# Shaping a nanobody against an Hpt domain

A histidine stands on a helix of the Hpt domain-containing protein from Neorhodopirellula lusitana, in a site that also offers lysines, glutamates and several methionines. This protein is our target, and the binder is a nanobody.

Target sequence: MTDEMVQRFSVALARLAGDEDLLIAMATMVTDDAPEVIVRLEQQLEQTEMEEAAASAHKLKGMLSTFETDSPVAELEEVVHAARGGNSRQASESFQACRAPIHELLREIAALKN

Starting nanobody: EVQLQESGGGLVQAGGSLRLSCAASGRTFGIYSMGWFRQAPGKEREFVAEINLKGDRTYYADSVKGRFTISRDNAKNTVYLQMNSLKPEDTAVYYCAADRRDFSFDDYWGQGTQVTVSS

All structures and outcomes here are computed predictions, and none has been checked by experiment. Residues are numbered sequentially along each chain, without an antibody numbering scheme. Each variant is made from the running best, initially the starting nanobody.

## Y32R, R101I and F103Y

What happens when Y32R in the binder's CDR1 loop joins R101I and F103Y in CDR3?

Result: Predicted binding is weaker, and the starting design stays. Originally, Y32 rests against target R15, S65 and T69, R101 against target T66, and F103 against a hydrophobic patch of target L22, A25, M26 and M29. The variant cannot be placed reliably. An arginine near target R15 might be repelled, but the three effects cannot be separated.

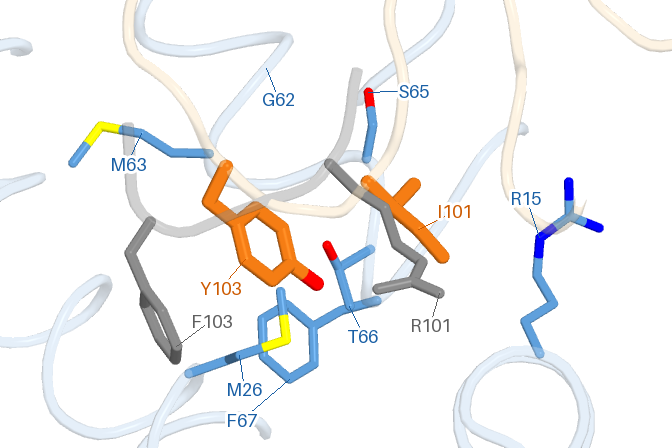
F103Y and R101I are laid onto the earlier pose near target R15, M26 and T66, with old side chains gray, new ones orange and target residues blue. Here and below, any dashes link polar atoms that lie close in one sampled model; the discussion ignores those that don't recur across predictions.

## D99Q and R101Y

How does CDR3 fare when D99Q and R101Y replace two charges with neutral side chains?

Result: Computed binding goes up, and both mutations are carried forward. D99 forms a salt bridge with target K61, whereas Q99 hydrogen-bonds to target H58 and K61 and lies against H58 and G62. Y101 keeps the contact with target T66 and adds M26, while binder F29 gains target L16. The added hydrogen bonds and packing plausibly outweigh the lost charge pair.

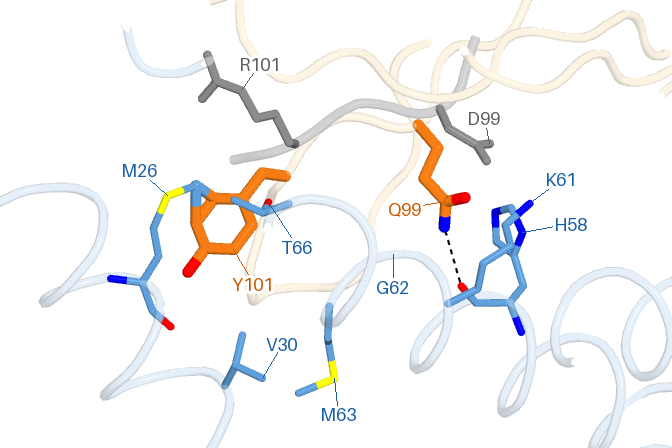
R101Y and D99Q are shown with target M26, H58, K61 and T66.

## F29Y, Y59Q and F103I

What follows from changing one aromatic residue in each CDR, through F29Y, Y59Q and F103I?

Result: Predicted binding is much weaker. In the running best, F29 touches target L16, F103 covers target A25, M26 and M29, and Y59 hydrogen-bonds to target E77 and E78 while leaning on H81. No dependable pose emerges, so the loss of two rings is only a possible cause.

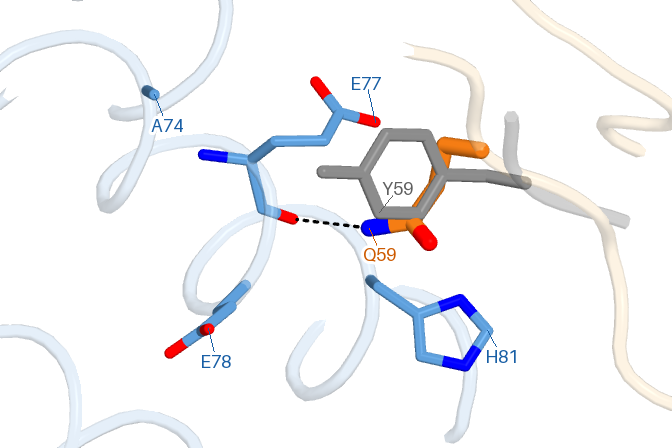
Y59Q is shown beside target E77, E78 and H81.

## R57H, Y101E and S104W

Does R57H in CDR2, with Y101E and S104W in CDR3, help or hurt?

Result: Computed binding drops sharply. R57H removes an arginine that pairs with target D70 and E77, and Y101E puts a charge where a ring meets target M26 and T66. S104 has no stable contact to lose, but tryptophan adds bulk. With the variant's placement uncertain, any of these could matter.

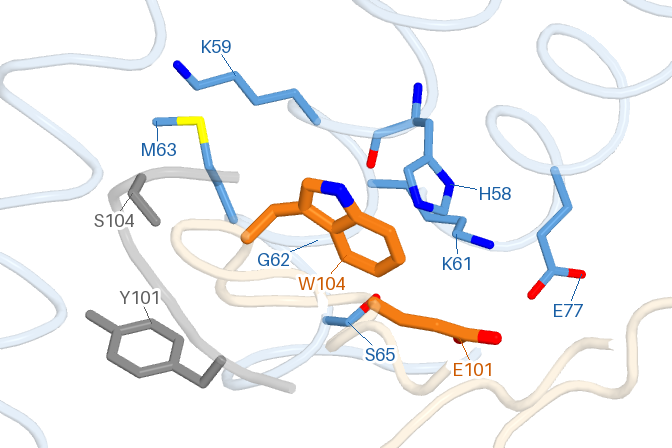
Y101E and S104W are laid onto the earlier pose near target H58, K59, K61 and M63.

## R100G and F105G

What if R100G and F105G strip two large side chains from CDR3?

Result: Predicted binding is much stronger, making this the running best. Neither R100 nor F105 holds a steady contact beforehand, and the glycines only graze the target around G62. Their neighbours gain, however: the S104 backbone hydrogen-bonds to target K59, and D106 forms a salt bridge with it. Binder R57 loses target D70 and A74. Glycine's small size and flexibility may let the loop settle against the helix.

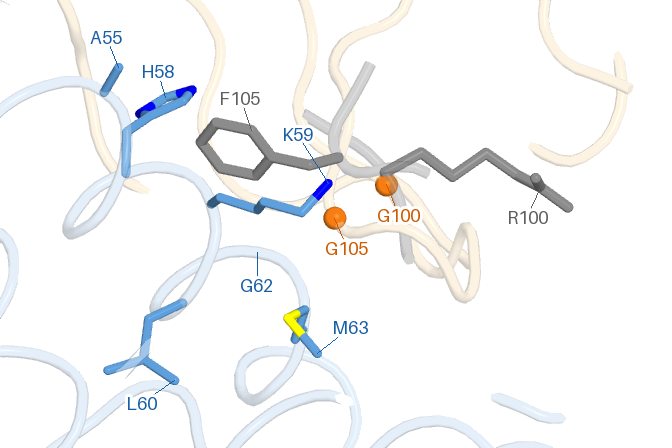
F105G and R100G are shown with target K59, G62 and M63.

## Q99D, F103Q and D107Y

How does this CDR3 respond to Q99D, F103Q and D107Y?

Result: Computed binding falls steeply. In the running best, Q99 and D107 both hydrogen-bond to target H58, and F103 lies on target M26 and M29. The variant has no reliable pose, perhaps because it disturbs polar and hydrophobic contacts together.

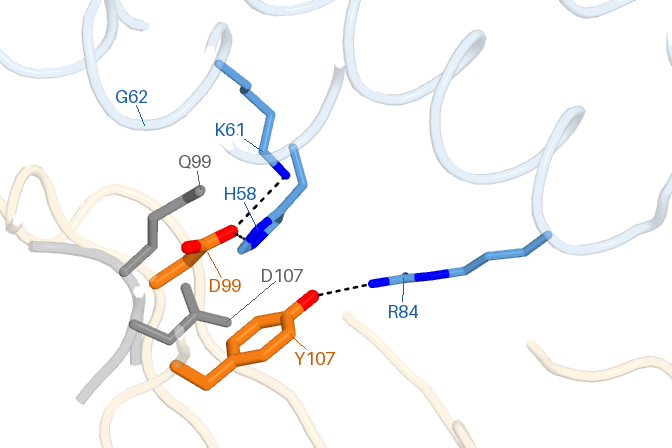
Q99D and D107Y appear with target H58, K61, G62 and R84.

## F103Q and D107Y

What do F103Q and D107Y do when Q99 is left in place?

Result: Predicted binding is again much weaker, with no trustworthy pose. Keeping Q99 apparently cannot offset placing a polar amide at target M26 and M29 while replacing the aspartate that bonds to target H58.

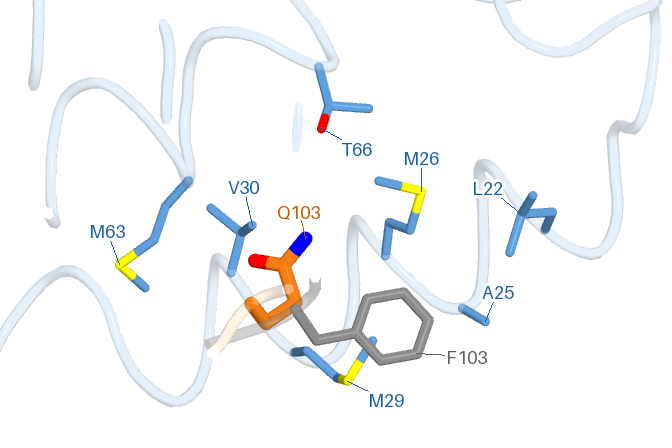
F103Q is shown among target L22, M26, M29 and M63.

## G30L and D107Y

What comes of pairing G30L in CDR1 with D107Y?

Result: Computed binding goes far down. G30 only brushes target R15, whereas D107 hydrogen-bonds to target H58. The new contacts cannot be read with confidence. Suspicion falls on the recurring D107Y, although leucine's bulk could contribute.

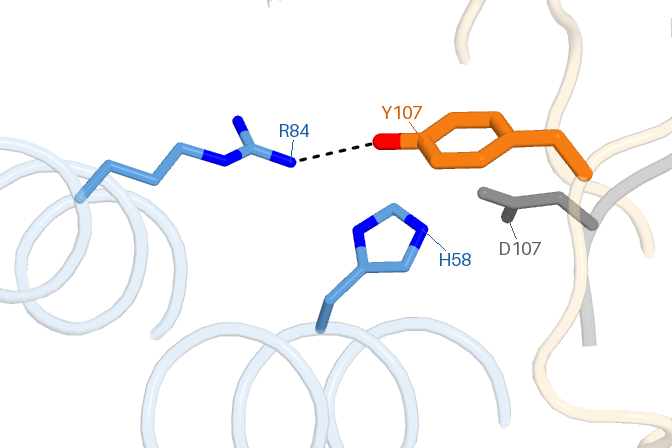
D107Y is shown with target H58 and R84.

## G30L, Q99D and F103Q

Where does the combination of G30L, Q99D and F103Q lead?

Result: Predicted binding is weaker. L30 rests on target R15, and D99 bonds to target H58 and K61, but Q103 loses the hold on target M26 and M29. The nanobody shifts, separating F29 from target L16 and undoing Y32's packing against target S65 and T69. Binder R57 regains target D70, but binder D56 also approaches that like charge. The gains seem not to cover the losses.

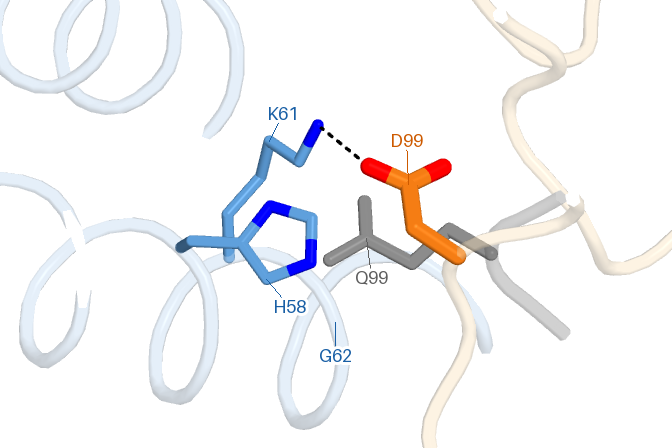
Q99D appears beside target H58, K61 and G62.

## Q99D and D107Y

With F103 untouched, what is the effect of Q99D and D107Y?

Result: There is a large fall in computed binding. D99 keeps a hydrogen bond to target H58 and pairs with K61. Y107 still touches target H58 but hydrogen-bonds to R84 instead. Two salt bridges disappear, from binder R57 to target E77 and from binder D106 to target K59, suggesting that the cost spreads beyond the mutated positions.

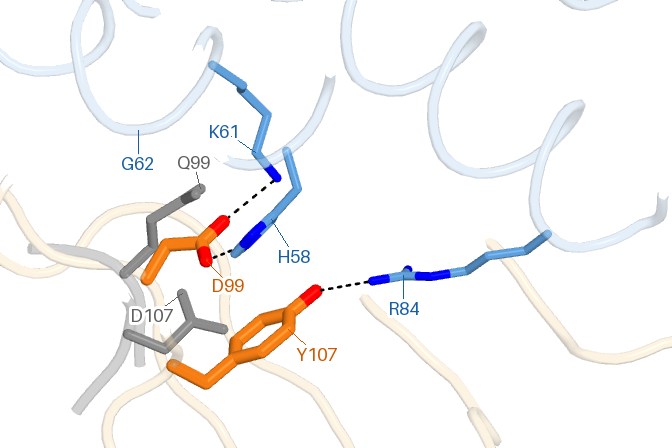
Q99D and D107Y are drawn against target H58, K61 and R84.

## G55N and D107Y

How does G55N in CDR2 combine with D107Y?

Result: Predicted binding is far weaker, and the pose is uncertain. G55 has no lasting target contact, though glycine may suit the loop's shape. The simpler inference is that tyrosine again substitutes poorly for the small, charged D107 at target H58.

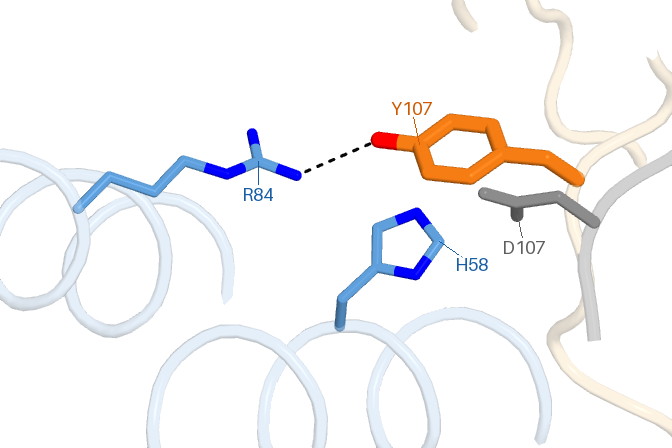
D107Y appears near target H58 and R84.

## Q99D and F103Q

What do Q99D and F103Q do by themselves?

Result: Computed binding goes down. D99 only skims target H58, without glutamine's hydrogen bonds. Q103 trades target M29 for V30 and M63, keeps M26 and hydrogen-bonds to T66, yet an amide may suit this greasy surface less than a ring. The same pair fares much worse with D107Y added, which points to a cost from that mutation itself.

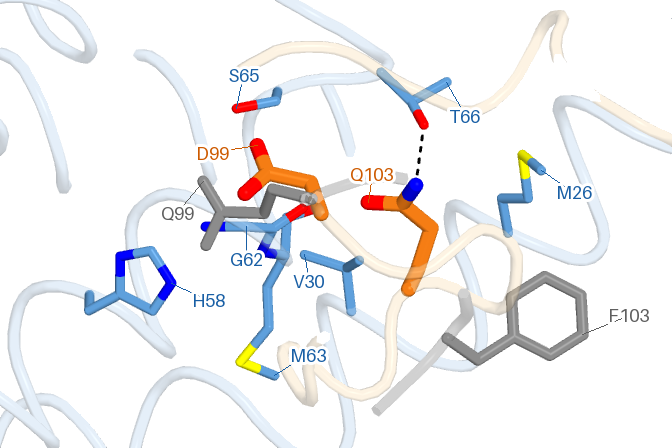
F103Q and Q99D are shown with target M26, V30, H58, M63 and T66.

## Y59I and Y101K

What happens when Y59I and Y101K exchange two tyrosines for a branched side chain and a charged one?

Result: Predicted binding weakens greatly. Y59 hydrogen-bonds to target E77 and E78, which an isoleucine side chain cannot do. Y101 lies against target M26, an unlikely partner for lysine's charge. Both explanations are tentative, since the variant finds no convincing pose.

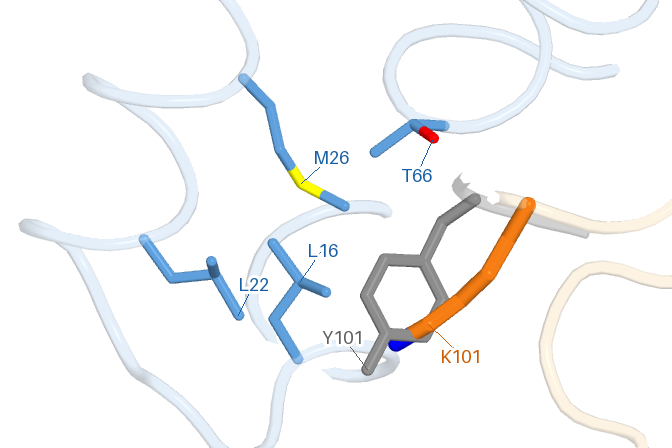
Y101K is shown near target L16, L22, M26 and T66.

## R57W and D106E

How do R57W in CDR2 and D106E in CDR3 affect the design?

Result: Computed binding is much lower, with no reliable placement. R57 forms a salt bridge with target E77, and D106 forms one with target K59. Tryptophan cannot supply the first, and glutamate's extra length might misalign the second despite its unchanged charge.

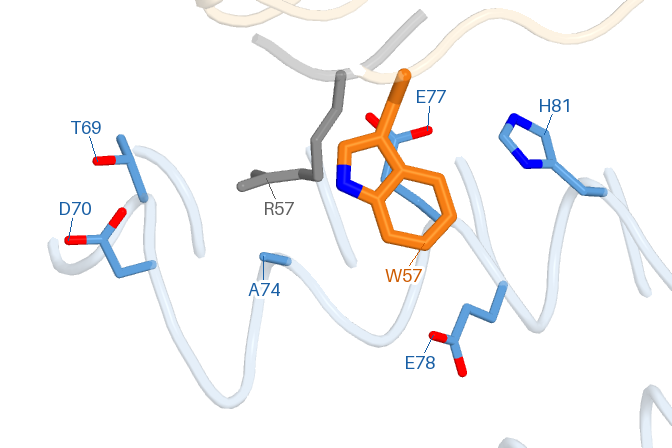
R57W is drawn with target D70, A74 and E77.

## S33N, Y101F and F103Y

What if S33N in CDR1 accompanies Y101F and F103Y, which move a hydroxyl between two CDR3 rings?

Result: Predicted binding is stronger, and all three mutations enter the running best. S33 hydrogen-bonds to target K61, while N33 makes only glancing contact. F101 leaves target M26 for R15, S65 and T69, and Y103 keeps target M26 and M29. The relocated ring at 101 may explain the gain, but no mutation here is tested alone.

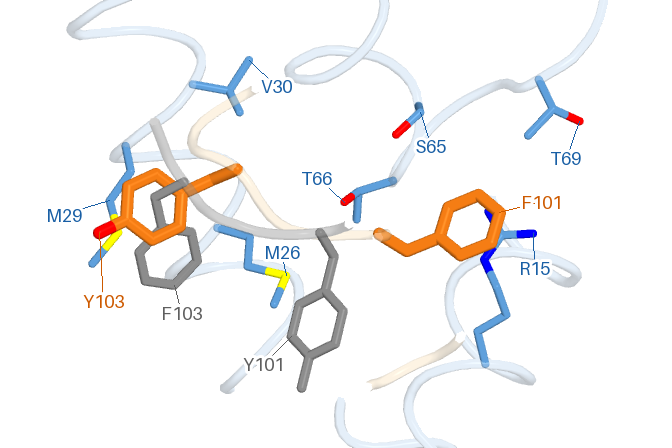
Y101F and F103Y appear with target R15, M26, M29, S65 and T69.

## R57N and Y59Q

How does CDR2 fare with the two amides introduced by R57N and Y59Q?

Result: Computed binding drops a long way, so neither is kept. R57 and Y59 both bond to target E77, and Y59 also rests on target H81. The variant's pose is unresolved, plausibly because amides supply neither the charge nor the ring.

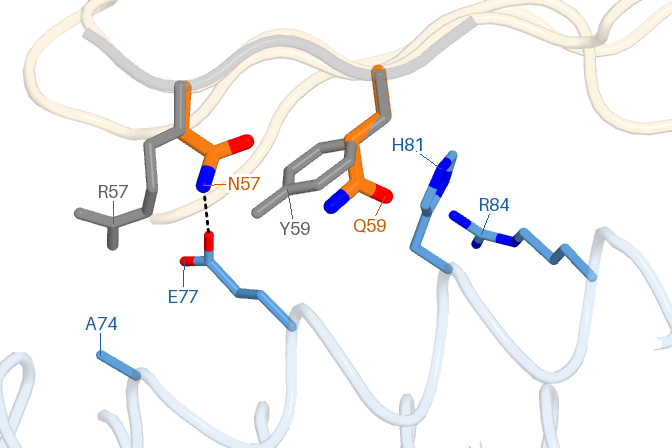
Y59Q and R57N are shown with target A74, E77, H81 and R84.

## The overall best design

The best design carries S33N, D99Q, R100G, R101F, F103Y and F105G. Its predicted binding is much stronger than the starting nanobody's, and its interface is modelled with confidence.

Final sequence: EVQLQESGGGLVQAGGSLRLSCAASGRTFGIYNMGWFRQAPGKEREFVAEINLKGDRTYYADSVKGRFTISRDNAKNTVYLQMNSLKPEDTAVYYCAAQGFDYSGDDYWGQGTQVTVSS

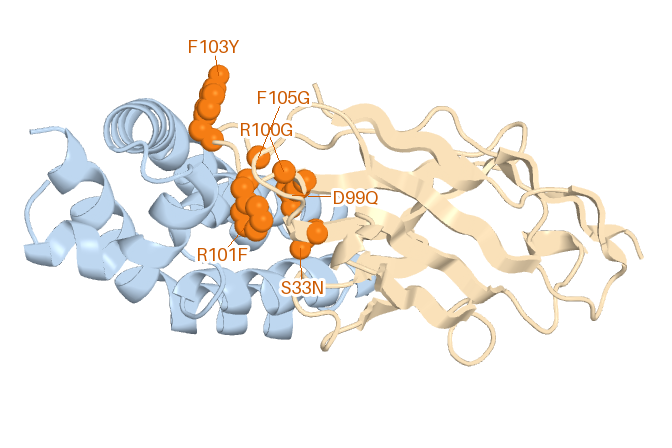
The final complex shows the target in pale blue and the binder in pale orange, with side chains that differ from the start as orange spheres.

## What this target wants from a binder

The predictions favor a CDR3 that combines polar and aromatic contacts. Binder Q99 and D107 hydrogen-bond to target H58, while D106 and the S104 backbone engage target K59. Phenylalanine or tyrosine suits binder positions 101 and 103, with the latter covering target M26 and M29. Glycines at 100 and 105 are favored as a pair, probably because they give the loop room.

In CDR2, the predictions favor a positive R57 and an aromatic, hydrogen-bonding Y59 beside target E77 and H81. Binder E50 pairs with target K61 and R84, and F47 lies against target H81 and R84, though neither is varied. In CDR1, the rings of F29 and Y32 add packing.

The clearest mutation to avoid is D107Y, since computed binding falls sharply in every variant carrying it. Combinations that remove the ring at 59, 101 or 103, replace R57 or restore aspartate at 99 are also disfavored, although their individual costs remain unresolved.